# Mutational analysis of a minibinder against a thioesterase domain-containing protein

The target was a thioesterase domain-containing protein from Actinomycetes, and the sequence used may represent a single domain. The binding site comprised a surface of β-strands, the adjoining loops and part of a helix.

Target sequence: MSSASTHFEKLTRCCMRCRISRYLNKTIEIEKAGVARVAIPFQPDLTQNADFLHAAMLFEVGDTAGFMAANSLEETYSVLTVDYHINLIRPVRKEGVYALGEVVTAGKTIYVARSDVYSESGKLVAAGQGTYTVSKILLADLDGYND

Starting binder sequence (94 residues): SDLRRQLEAHQAEFARLQARFEEFVKHEAGSEEAQRELGRGIFLLAMAATRLGRALKEAGGPEAERLKPELKVLKAQVFRLQKAAAAFARELEQ

Predicted starting complex, target first:
Amino acid sequence: MSSASTHFEKLTRCCMRCRISRYLNKTIEIEKAGVARVAIPFQPDLTQNADFLHAAMLFEVGDTAGFMAANSLEETYSVLTVDYHINLIRPVRKEGVYALGEVVTAGKTIYVARSDVYSESGKLVAAGQGTYTVSKILLADLDGYND
Amino acid sequence: SDLRRQLEAHQAEFARLQARFEEFVKHEAGSEEAQRELGRGIFLLAMAATRLGRALKEAGGPEAERLKPELKVLKAQVFRLQKAAAAFARELEQ
Repeated sequence: MSSASTHFEKLTRCCMRCRISRYLNKTIEIEKAGVARVAIPFQPDLTQNADFLHAAMLFEVGDTAGFMAANSLEETYSVLTVDYHINLIRPVRKEGVYALGEVVTAGKTIYVARSDVYSESGKLVAAGQGTYTVSKILLADLDGYND
Repeated sequence: SDLRRQLEAHQAEFARLQARFEEFVKHEAGSEEAQRELGRGIFLLAMAATRLGRALKEAGGPEAERLKPELKVLKAQVFRLQKAAAAFARELEQ
């Protein structure tokens, strides 16, 4: 008898169904409730001049990690990003990146998550925090959640 | 099986990276290049472990079910090593 998918597995499946996740070759791991890691490898198509990673990718990875960390705590509705603020600390050249998202405050409808981004070598490249709100969108209605 | 071989290869790679990290910390003597190589190895292993998890879910069956707990332990180990290596790298900066 196969076991049913966990909430974490269902959330990850939904996010990975998005074409952008596949385009970026993203990996998503919810390590425990309220904690997620999101990574993308180095890919020339994501660079600007001189093989520097486009800064938009730091936002993408960081926000996804914060979002996944928050929604790992919310089993009924999807969350929506209200904001994700980042300070760009260090450029990234010819490396992948990963973000570590961790919820620091969980309210009834609002989650605040820290989500910092590191180069694959482990240097901090962006420091960030996001606010996520419980939406009216049922997770059960999302493509991939109950597959 | 192929999935078992992949898991065992990842477990061996973790052990190698853990040993390199411990040696690096103990001696405080790494070059920036050695630090970069260690970080890259951990990063690639973290991604590989996550992808093996997806492969196990897609495969299903008794072997996949037996491998899942072992992979879970590996993922936790790699996650802790990645965080520790990043924290140590930050300490070396000041």

The binder faced this site with helices 2 and 3. Its Phe43 and Met47 covered a largely nonpolar patch around target Ala39 and Pro41, and salt bridges formed farther out. All structures, and every verdict on how a mutation affected binding, came from computation rather than measurement.

## Trial 1. K57V

The helix 2 mutation K57V ranked better than the starting design and was carried forward. Binder Lys57 had formed a salt bridge with Glu9 on the target helix, whereas valine simply rested against that residue. The contacts did not explain the gain, although exposed salt bridges often contribute little, because pairing restrains flexible side chains and displaces water.

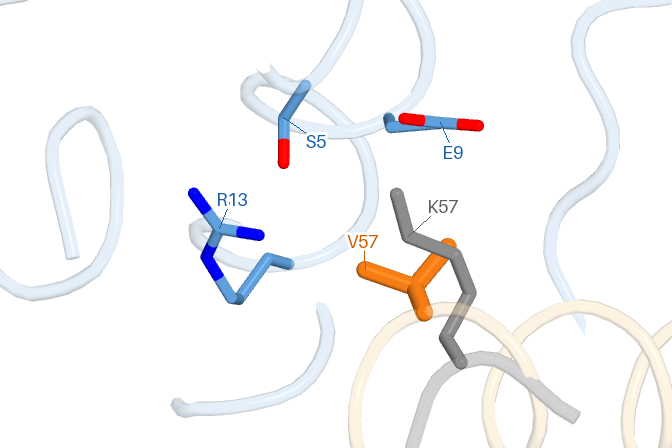
K57V, with the old side chain in gray, the new one in orange, and target Ser5, Glu9 and Arg13 in blue. Each close-up shows one of several predicted models, with close polar atoms joined by dashes; the text follows the consensus of the predictions, so the two can differ.

## Trial 2. A85F and A89V

With A85F and A89V in helix 3, the design was predicted to bind more tightly, and both mutations were kept. The two alanines had made little or no contact. Phe85 now lay against target Ser121 and Gly122, and Val89 against target Gly122 and Lys123. Binder Gln35 gained a hydrogen bond to the backbone of target Ser121, while binder Ala86 lost contact with target Gly122. Fuller coverage of this loop probably helped, but neither mutation could be credited alone.

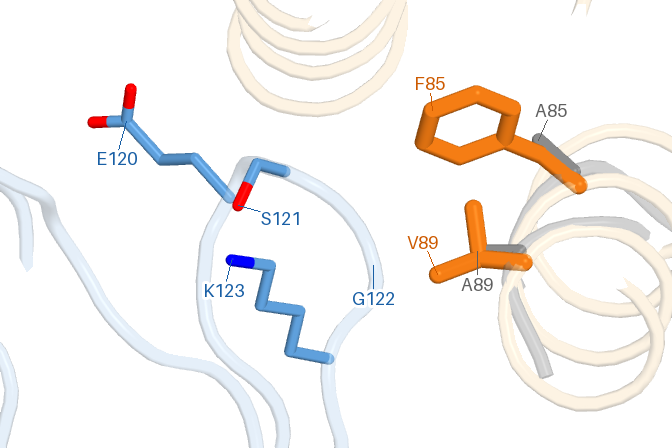
A85F and A89V beside target Glu120, Ser121, Gly122 and Lys123.

## Trial 3. R54Q

R54Q, in helix 2, ranked about level with the best design so far and was not kept. Arginine had leaned on Met16 of the target helix, which the shorter glutamine only grazed. That contact therefore appeared to contribute little.

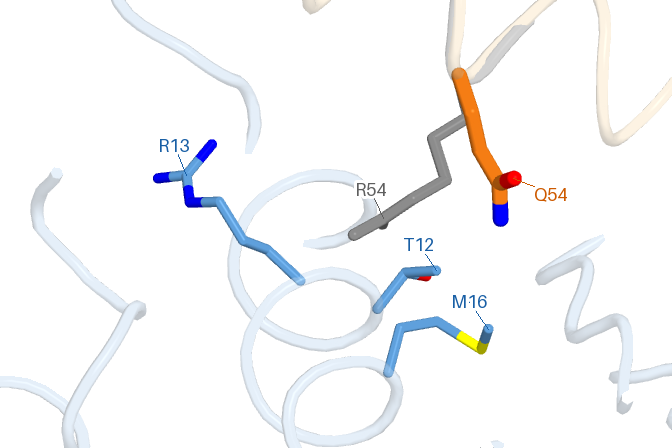
R54Q with target Thr12, Arg13 and Met16.

## Trial 4. V57E and E93D

Combining V57E in helix 2 with E93D in helix 3 left predicted binding essentially unchanged, and neither was retained. Binder Glu57 still touched target Glu9 despite their like charges, and binder Asp93 preserved the salt bridge to target Arg90. Binder Arg54 also gained contact with target Arg13. Any repulsion was apparently small or offset.

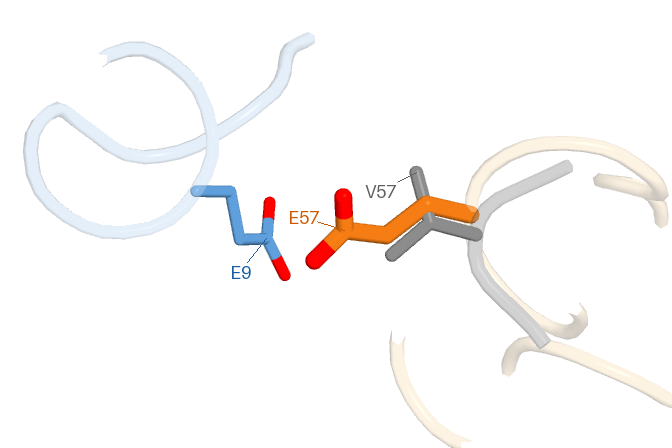
V57E next to target Glu9.

## Trial 5. R40H

The helix 2 mutation R40H gave an equivalent predicted binder and was set aside. A hydrogen bond from histidine replaced the salt bridge to Glu120 in a target loop, and binder Phe79 gained contact with target Arg37. A full positive charge seemed unnecessary at position 40.

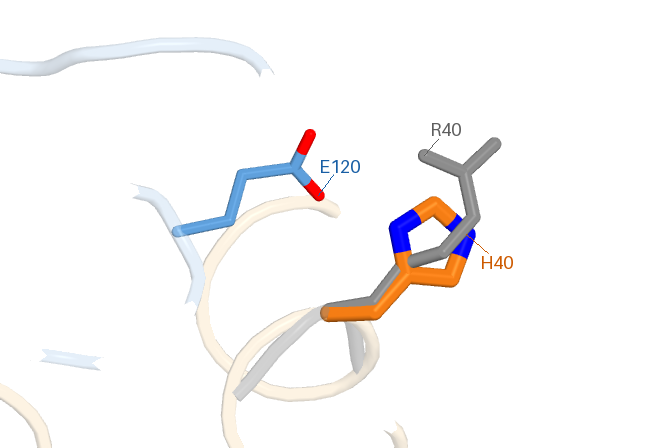
R40H and target Glu120.

## Trial 6. K83D

Predicted binding was stronger after K83D in helix 3, and this variant became the best design so far. Lysine had only brushed target Leu100, whereas aspartate formed a salt bridge with Arg37 on a target strand. Binder Phe79 added contacts with target Glu29 and Arg37, and binder Ala86 again met target Gly122. Replacing a positive charge with a negative one near the arginine was a plausible source of the gain.

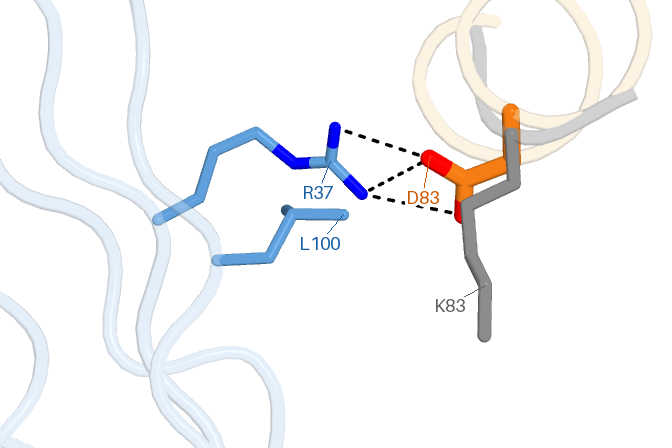
K83D with target Arg37 and Leu100.

## Trial 7. F85N

F85N, in helix 3, made no appreciable difference to the ranking, so phenylalanine stayed. The ring's contacts with target Ser121 and Gly122 gave way to a hydrogen bond from asparagine to the Ser121 backbone, and binder Arg36 settled against the same serine. A polar contact could apparently substitute for aromatic packing at this loop.

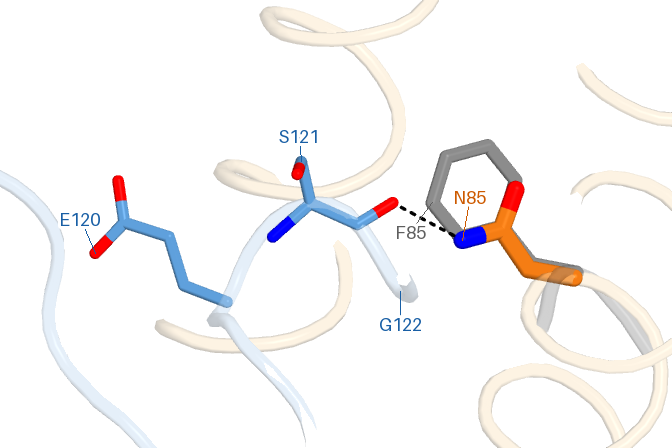
F85N beside target Glu120, Ser121 and Gly122.

## Trial 8. G39R and A86R

The variant carrying G39R in helix 2 and A86R in helix 3 ranked far worse and was discarded. Binder Gly39 had sat just within reach of target Glu120 and Ser121, and binder Ala86 had fitted against target Tyr118 and Gly122. The mutant could not be placed reliably on the target, so its contacts were unknown. Long, charged side chains probably crowded a closely fitting region, though either mutation or both could have been responsible.

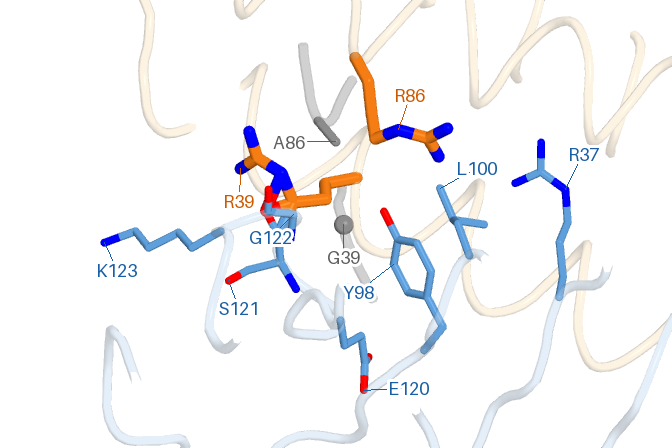
G39R and A86R with target Arg37, Tyr98, Leu100 and Glu120 to Lys123.

## Trial 9. E32S and V57N

E32S and V57N, both in helix 2, together ranked about the same as the best design so far and were not adopted. Ser32 gave up the salt bridge to target Lys123. Asn57 touched target Glu9 as valine had, while binder Lys68 lost its salt bridge to that glutamate. Both ion pairs seemed dispensable in this combination.

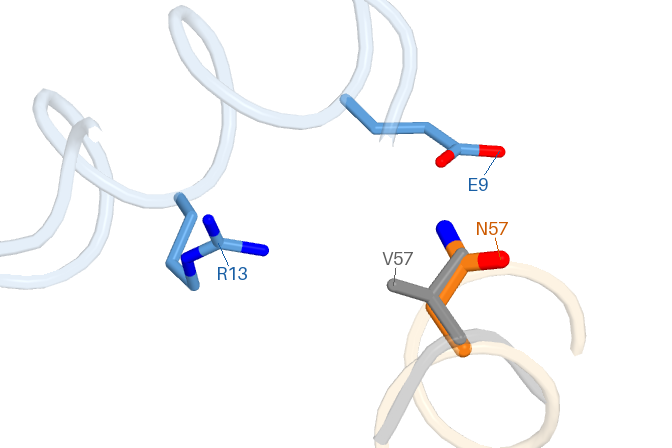
V57N near target Glu9 and Arg13.

## Trial 10. R51E

Reversing a helix 2 charge with R51E had little effect on predicted binding, and arginine was retained. Glutamate lost the hydrogen bond to the backbone of target Asn25 but stayed against target Thr27. Neither that bond nor the sign of the charge appeared decisive.

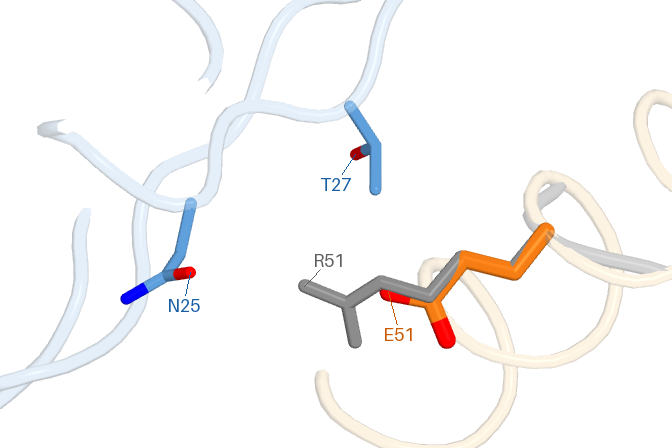
R51E with target Asn25 and Thr27.

## Trial 11. F79D and D83W

The helix 3 pair F79D and D83W produced a poorer predicted binder and was rejected. Binder Phe79 had spanned Glu29, Glu31 and Arg37 on the target strands. Asp79 kept contact with Arg37 and formed a salt bridge to it, but brought negative charge close to Glu31. Binder Trp83 lay against target Leu100, forfeiting the salt bridge made by Asp83. Lost aromatic packing, repulsion and the relocated ion pair could each have contributed.

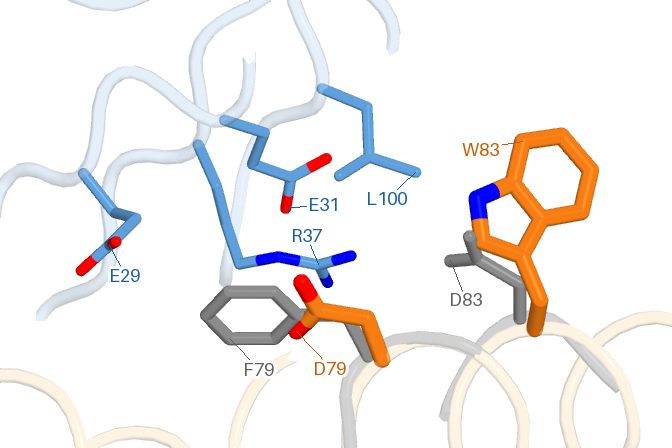
F79D and D83W with target Glu29, Glu31, Arg37 and Leu100.

## Trial 12. F85Q

With F85Q in helix 3, the design was expected to bind about as well as the best design so far, which remained in place. Like asparagine, glutamine exchanged packing against target Ser121 and Gly122 for a hydrogen bond to the Ser121 backbone. This again suggested that the ring was replaceable.

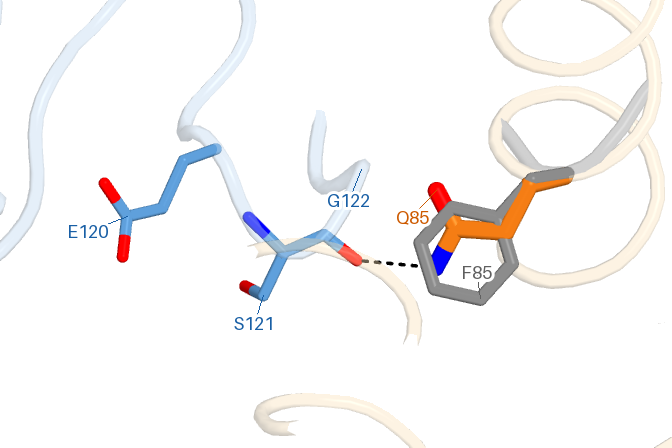
F85Q alongside target Glu120, Ser121 and Gly122.

## Trial 13. R36K and A86M

The ranking held steady with R36K in helix 2 and A86M in helix 3, and neither was carried forward. Binder residue 36 remained marginal, with lysine skimming target Glu95 and Ser121. Met86 kept alanine's contact with target Tyr118 but not with Gly122, and binder Val89 lost contact with target Lys123. Position 86 could thus apparently accommodate a larger side chain that was flexible and uncharged.

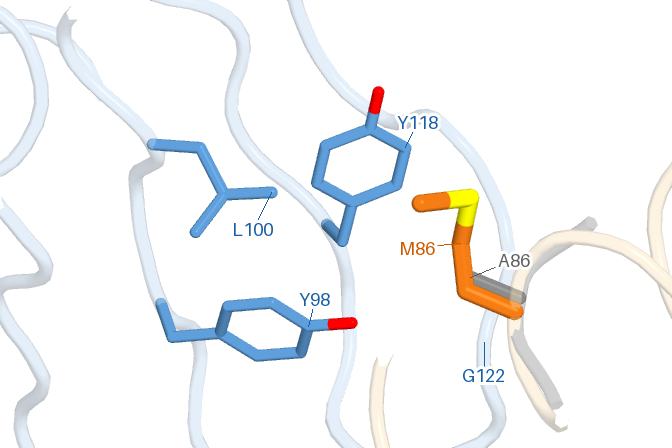
A86M among target Tyr98, Leu100, Tyr118 and Gly122.

## Trial 14. R40Y

R40Y, in helix 2, left predicted binding much as it was and was not kept. Tyrosine lay against target Glu120 as arginine had, but without the salt bridge. As with histidine, the result suggested that this contact did not depend on charge pairing.

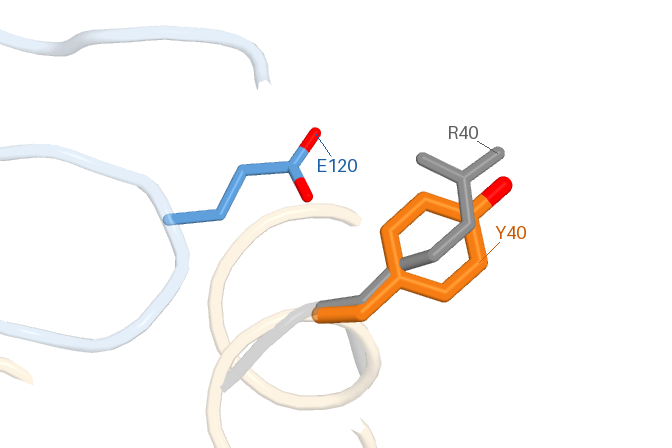
R40Y next to target Glu120.

## Trial 15. E32W and M47N

The helix 2 mutations E32W and M47N together gave a comparable predicted binder and were not retained. Trp32 replaced the salt bridge to target Lys123 with packing against target Ser121 and Lys123. Asn47 reached only target Thr27, whereas methionine had also covered Ala39, Ile40 and Pro41. Either both changes were mild, or a gain at one position masked a loss at the other.

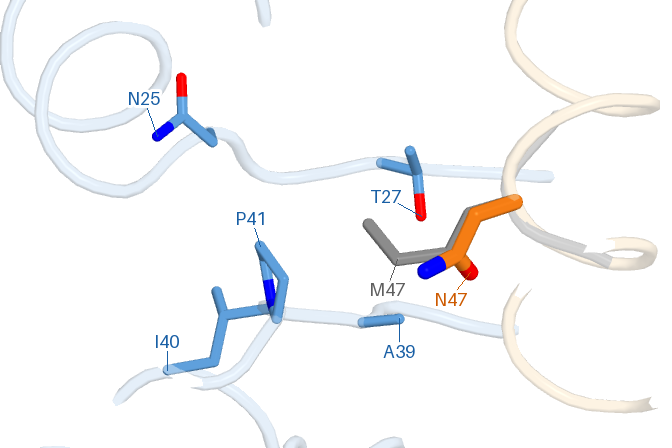
M47N with target Asn25, Thr27, Ala39, Ile40 and Pro41.

## Trial 16. T50V

T50V, in helix 2, ranked on a par with the best design so far, so threonine stayed. Valine, similar in shape but lacking the hydroxyl, kept the contact with target Thr27 and added one with target Glu29. This strand appeared to accept either small, branched side chain.

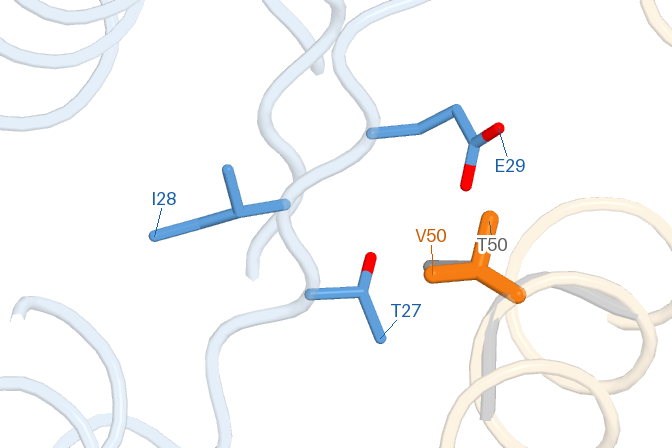
T50V beside target Thr27, Ile28 and Glu29.

## Final design and interface preferences

The best design overall came from trial 6 and carried K57V, K83D, A85F and A89V. It ranked far better than the start, and its interface was predicted with confidence.

Final binder sequence: SDLRRQLEAHQAEFARLQARFEEFVKHEAGSEEAQRELGRGIFLLAMAATRLGRALVEAGGPEAERLKPELKVLKAQVFRLQDAFAAFVRELEQ

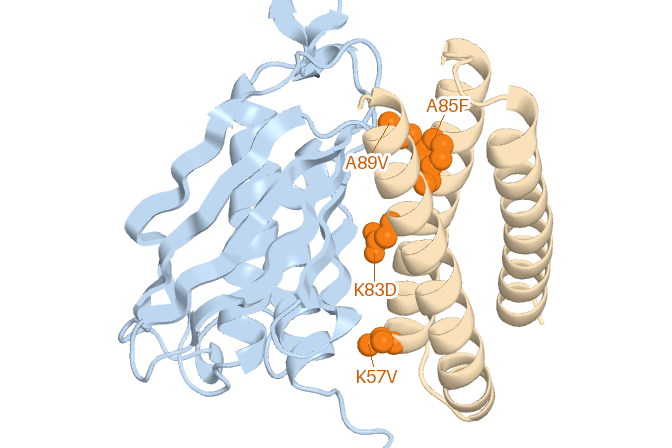
The final complex, with the target in pale blue, the binder in pale orange and the side chains that differ from the start as orange spheres.

The modelled interface centred on binder Phe43 and Met47, over the target patch around Ala39 and Pro41. Nonpolar side chains seemed suited there, although Phe43 was never varied and Met47 was replaced without net cost in a double mutant. The predictions favored aspartate at binder position 83, opposite target Arg37, with an aromatic Phe79 alongside. Over the target loop from Ser121 to Lys123, they favored Phe85 with Val89 over two alanines, and an amide able to reach the backbone served about equally at 85. At binder position 57, valine ranked above lysine, and glutamate and asparagine were tolerated in double mutants. Binder positions 40, 50, 51 and 54 accepted each substitution tried.

The predictions disfavored two combinations: arginines at the closely fitting binder positions 39 and 86, and aspartate at 79 with tryptophan at 83. Overall, they favored a binder that covered the target loop without crowding it and offered target Arg37 an acidic partner from position 83.